Biochemist: The target is a fungal phosphatidylglycerol/phosphatidylinositol transfer protein, and the binder is a helical miniprotein of 78 residues.

Target sequence: MKVSTSLLALFLSSLVAAEGLSFNPFSGQKPLAGERATVPGDSPLTYCQGEHDDDLLVIEYINLDPNPPAKGQNLTIEAVGTFLEDVDNGAYVILQVKYGLIKLVNTETSLCEQVSNVNLECPIKKGKKTITKEVALPREIPPGTYTVSADAYTARPESKKLTCLEATVTFT

Starting binder: GAFLFALFFQALFENSPEVMENLLKYFEENGADDDRLFEIFKDFYRYFKRENKDNPEKLRALFKMFRKLRELRKRFKQ

Modelled complex:
Amino acid sequence: MKVSTSLLALFLSSLVAAEGLSFNPFSGQKPLAGERATVPGDSPLTYCQGEHDDDLLVIEYINLDPNPPAKGQNLTIEAVGTFLEDVDNGAYVILQVKYGLIKLVNTETSLCEQVSNVNLECPIKKGKKTITKEVALPREIPPGTYTVSADAYTARPESKKLTCLEATVTFT
Amino acid sequence: GAFLFALFFQALFENSPEVMENLLKYFEENGADDDRLFEIFKDFYRYFKRENKDNPEKLRALFKMFRKLRELRKRFKQ
């Protein structure tokens, strides 16, 4: 059991010891607001806050090499996932990039304009997809901590959630 | 798969004027006299200048924003 004790632990721990209560009251608790479920695989990725059980893209794994990504090195990305429905033109991604507390980018982009970069074509037929991509990271990425999130949806007006992924990466 | 990381760098490159504008706004609000923040801005400026070396319009926009920062910093530092 990880004792990621709640903010009430200072008060309850003394009561717990005295009263014989053997549980942290949060030991069976779902993650608190702000906690993120990890994406399977060797990567710094998490799902965004909230539930992801209804996501139309079910990720089997995502591996990064190196992990964490390093500036001035090629980053190899291997990903396997299953689309539960066809994804038509009009699917979109809301992309946010932060540097520390500074929002550098908050924009919407077409998913289908981007999938050709990973050898997929729209419409993406439902089923299992395997992606391998190599990205050259610039040597001169400004040092600091970046938080990147991508929140992907099917075309409007249905806008069904495909997935929402987030990562925090530090470059030195 | 980490579509996210490919999108991350592509978004920075394609939105470099937005990134620089957001940095400039942050400095205006939080202190253009801060040497660390100024160095951060210069790091992004050099990065974007290299990544946009074949795009004269973006290079001019980036340079204009860099000049605005230098003017702002000069007024704060006196």

What is the site like?

Structural biologist: It is largely hydrophobic, built from strands with adjoining loops and a helical stretch. Binder helix 1 lies against the strands, with helices 2 and 3 touching nearby. All structures and rankings here are computed, with no affinity measured.

Biochemist: What does the replacement F5H do?

Structural biologist: Phe5, in helix 1, rests against the target's Leu45, Leu64, Pro69, Leu75 and Val169. The candidate ranks about level with the start and is not kept. Histidine trades those neighbors for target Leu137, and the contacts don't explain why that costs so little.

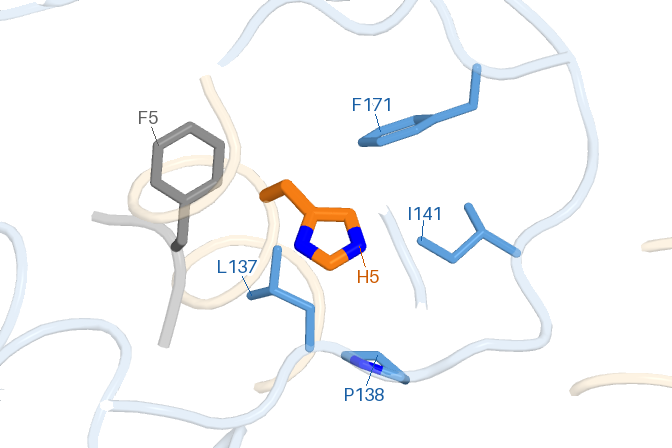
F5H near target Leu137, Pro138, Ile141 and Phe171, with the old binder laid onto the new pose, the old side chain gray, the new one orange and target residues blue. The close-ups each come from a single predicted structure, whose polar contacts are dashed; a bond that most other predictions lack is treated as absent in the text.

Biochemist: And Y47F, in helix 3?

Structural biologist: Tyr47 meets target Pro138 and Pro142. This candidate ranks higher and becomes the working design. Phenylalanine keeps both prolines and adds target Glu140 and Ile141. Without the hydroxyl, the ring probably settles more snugly on this mostly nonpolar loop.

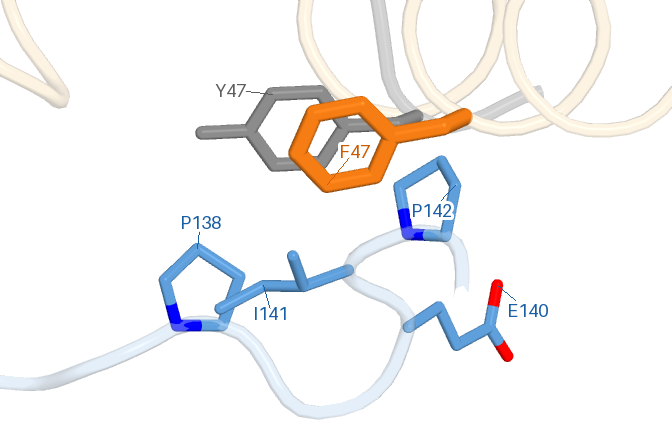
Y47F with target Pro138, Glu140, Ile141 and Pro142.

Biochemist: What about F8P, within helix 1?

Structural biologist: Phe8 touches target Val97, Tyr146 and Val148. The candidate is superior by the score, so Pro8 joins Phe47 in the working design. Proline contacts target Leu95 and Val148, and its neighbors rearrange. Binder Leu4 swaps target Val148 for Val93, binder Phe5 gains Ala167, and binder Phe9 leaves Leu137 and Pro138 for Val148. Proline usually strains a helix, but here its compact ring may let the helix seat differently.

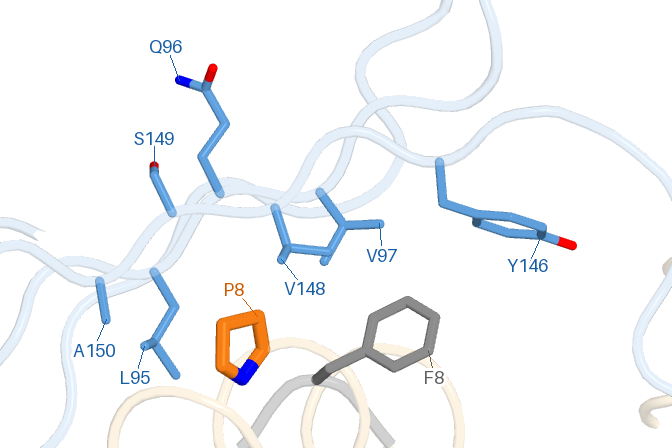
F8P with target Leu95, Val97, Tyr146 and Val148.

Biochemist: How does L12I fare?

Structural biologist: Leu12, in helix 1, now nestles among target Val97, Leu104, Val105 and Tyr146. The candidate ranks worse and is dropped. Isoleucine retains only Val97 and Tyr146, and binder Phe13 loses target Ile141. Branching nearer the backbone seems to spoil the fit despite the equal size.

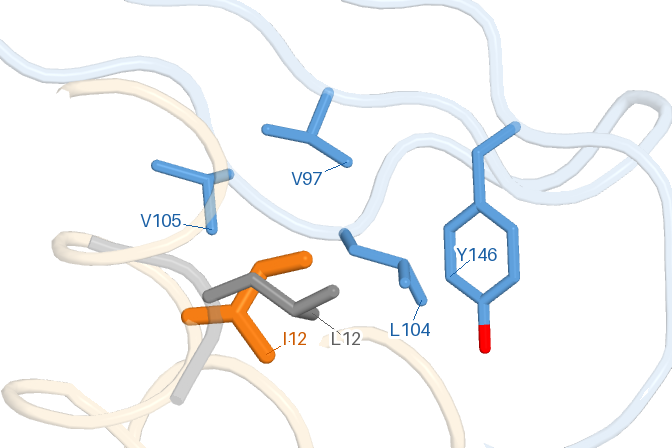
L12I with target Val97, Leu104, Val105 and Tyr146.

Biochemist: What happens with I40L/F47W?

Structural biologist: In helix 3, Ile40 touches target Tyr99, and Phe47 covers the target's Pro138 loop. The pair is expected to give a weaker binder, so neither stays. Both new residues keep the same partners, and binder Asn15 gains target Val105. However, binder Glu51 comes close to the like-charged target Glu140, while binder Phe9 and Leu12 lose some packing. Tryptophan's bulk may be responsible, but the two replacements can't be separated.

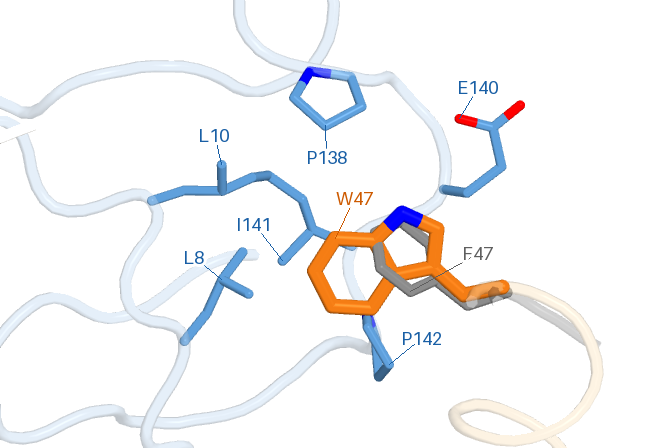
F47W, from I40L/F47W, with target Pro138, Glu140, Ile141 and Pro142.

Biochemist: And L12A?

Structural biologist: This removes most of the leucine lying among target Val97, Leu104, Val105 and Tyr146. By the model, the candidate is less likely to bind, and Leu12 stays. Alanine only grazes the valines, binder Phe9 and Phe13 lose contacts, and binder Glu18 loses its hydrogen bond to target Asn106. Together with the isoleucine result, this suggests that both reach and shape matter.

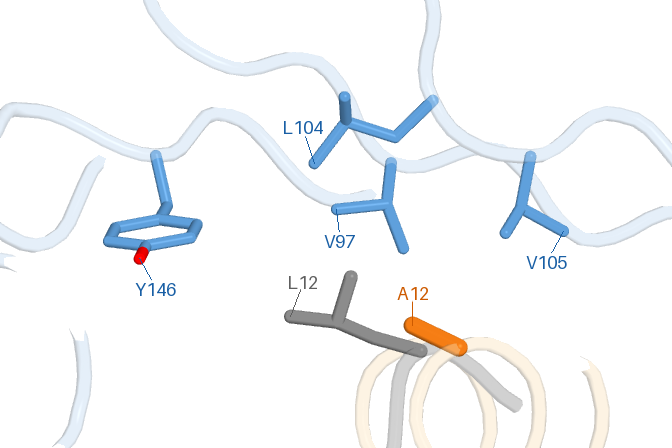
L12A with target Val97, Leu104, Val105 and Tyr146.

Biochemist: What does R73Y do in helix 4?

Structural biologist: Arg73 has no lasting contact with the target. The ranking is essentially unchanged, and the replacement is not adopted. Tyrosine makes no steady contact either, which probably explains the indifference, although binder Asp43 and Glu51 slip off target Pro142 and Pro138, respectively.

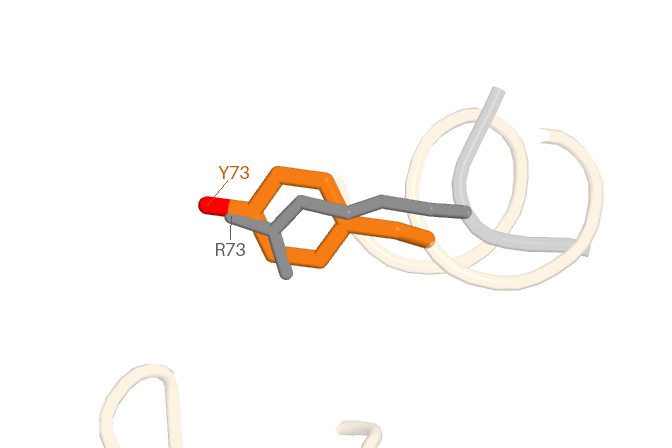
R73Y, with no target residue close enough to draw.

Biochemist: And E18L, in helix 2?

Structural biologist: Glu18 hydrogen-bonds to the backbone of target Asn106. The candidate ranks about the same, so the working design keeps glutamate. Leucine cannot make that bond and merely brushes target Leu104. The bond apparently contributes little, perhaps because water competes for it.

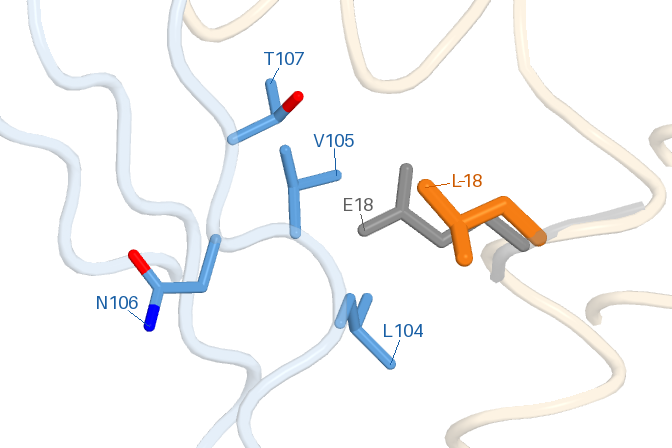
E18L with target Leu104, Val105, Asn106 and Thr107.

Biochemist: How about F13L?

Structural biologist: Phe13, in helix 1, leans on target Pro138 and Ile141. The candidate is inferior by the score and is set aside. Leucine holds no steady contact, and binder Phe9, Leu12 and Glu18 each lose a partner. The longer aromatic side chain seems necessary to reach this loop.

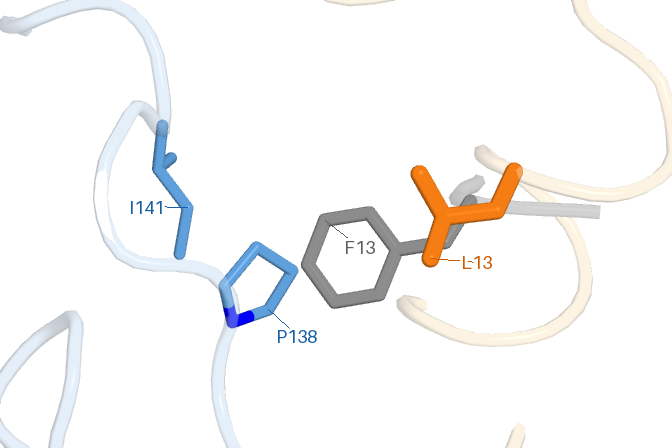
F13L with target Pro138 and Ile141.

Biochemist: What comes of L4K/Q10T?

Structural biologist: Both are in helix 1, where Leu4 contacts target Val93, Ala150 and Leu165, and Gln10 hydrogen-bonds to target Gln114. This candidate ranks far lower and is discarded. Neither new residue keeps a steady contact, and the pose shifts. Binder Phe9 gains target Tyr146, but binder Ala2 and Phe3 lose packing. Lysine's charge probably suits the hydrophobic patch poorly, and threonine may be too short for the bond, though neither is tested alone.

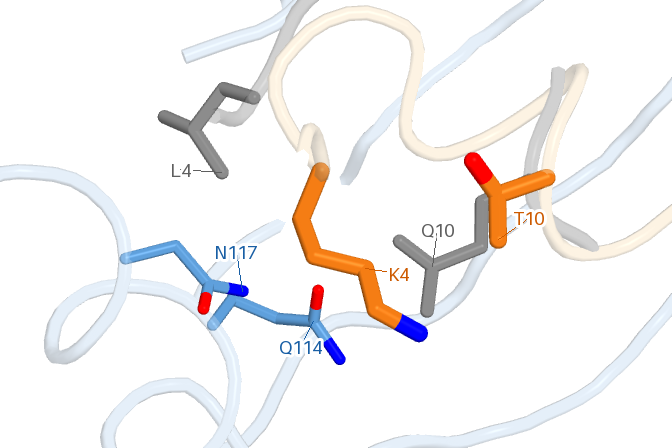
L4K/Q10T with target Gln114 and Asn117, the old binder laid onto the new pose.

Biochemist: And F44V, in helix 3?

Structural biologist: Phe44 bridges target Tyr99, Leu104, Pro142 and Tyr146. The candidate is expected to be a much weaker binder, so phenylalanine remains. Valine holds none of those partners, the pose moves, and binder Phe9, Phe13 and Asn22 lose contacts. The large ring likely anchors this side of the interface.

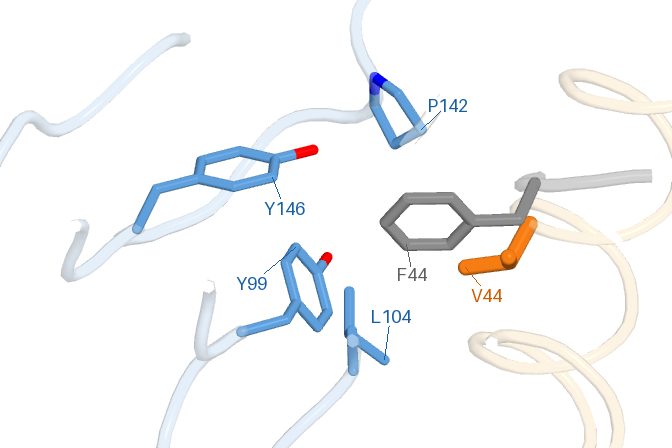
F44V with target Tyr99, Leu104, Pro142 and Tyr146.

Biochemist: What does A11L do?

Structural biologist: Ala11, in helix 1, lightly touches target Leu95 and Val105. The candidate ranks lower and is not carried forward. Leucine packs against Leu95 but no longer touches Val105. Space may be tight, though the contacts give no clear explanation.

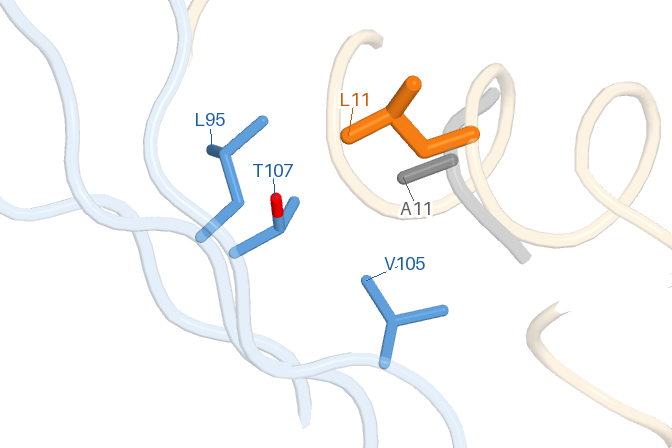
A11L with target Leu95, Val105 and Thr107.

Biochemist: And A2H/A6F?

Structural biologist: Early in helix 1, Ala2 contacts target Ile77 and Ile131, while Ala6 just skims target Ile77 and Val135. The model makes this candidate more likely to bind, and it becomes the working design. His2 keeps its partners and adds target Ala79 and Val118, while Phe6 lies against target Val135 and Leu137. Binder Phe3 gives up target Ile131. The rings plausibly fill space the alanines leave empty, but neither can take the credit alone.

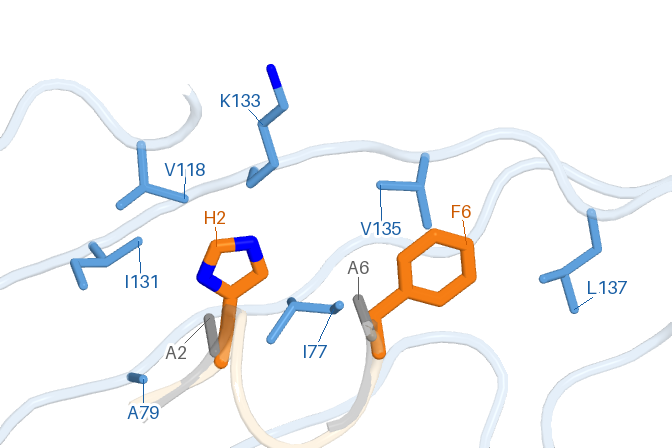
A2H/A6F with target Ile77, Ala79, Val118, Ile131, Val135 and Leu137.

Biochemist: What does L12I do in this background?

Structural biologist: Leu12 still touches target Val97, Leu104, Val105 and Tyr146. The candidate ranks far worse, and leucine is retained. Isoleucine keeps only Val97, the pose shifts, and binder Leu4 and Phe5 lose contacts. A shape mismatch again seems likely, perhaps harder to absorb with a bulkier helix 1.

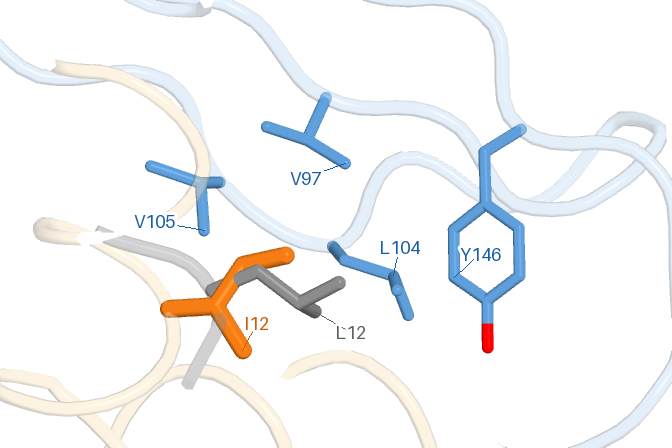
L12I in the His2/Phe6 background, with target Val97, Leu104, Val105 and Tyr146.

Biochemist: And F5H in the same working design?

Structural biologist: Phe5 now sits among target Pro44, Leu45, Leu64, Pro69, Ala167 and Val169. The candidate is inferior by the score and is not kept. The pose shifts, leaving histidine in faint contact with target Ser4, Thr5, Ser6 and Val135. Binder Phe9 and Asn15 gain contacts, while binder His2 and Phe3 lose some. The more polar ring leaves the hydrophobic pocket in both backgrounds, but only the earlier one seems able to compensate.

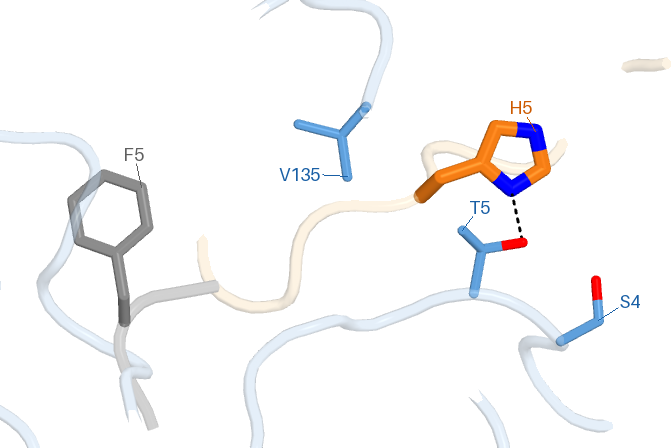
F5H with target Ser4, Thr5 and Val135, the old binder laid onto the new pose.

Biochemist: Which design is best overall?

Structural biologist: The one carrying A2H/A6F/F8P/Y47F. It ranks far higher than the start, with a confidently predicted interface.

Final binder: GHFLFFLPFQALFENSPEVMENLLKYFEENGADDDRLFEIFKDFYRFFKRENKDNPEKLRALFKMFRKLRELRKRFKQ

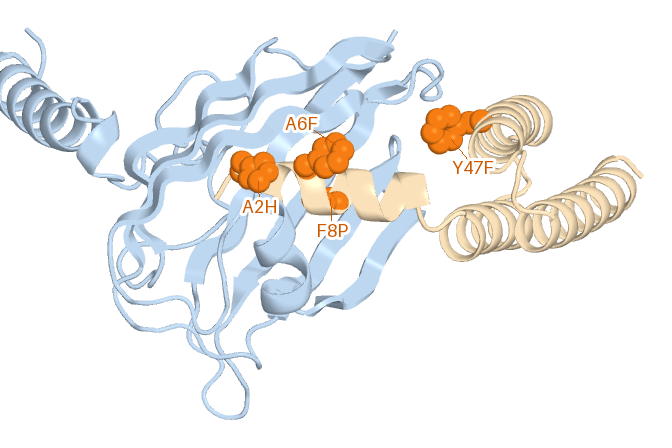
The final complex, with the target pale blue, the binder pale orange and the side chains that differ from the start as orange spheres.

Biochemist: So what does this target want from a binder?

Structural biologist: The predictions favor closely fitted, mostly hydrophobic side chains. In binder helix 1, that means Phe5 in the pocket around target Leu45 and Leu64, Leu12 beside target Val97 and Leu104, and Phe13 reaching target Pro138. They also prefer compact Pro8 and Ala11, and rings at positions 2 and 6, judged as a pair. In binder helix 3, they favor Phe44 between target Tyr99 and Tyr146, with Phe47 on the Pro138 loop. Binder positions 18 and 73 appear tolerant.

The predictions argue against shrinking binder positions 12, 13 or 44, putting isoleucine at 12 or enlarging 11. They also disfavor the pairs L4K/Q10T and I40L/F47W, and histidine at 5 once the rest of the interface has been refitted.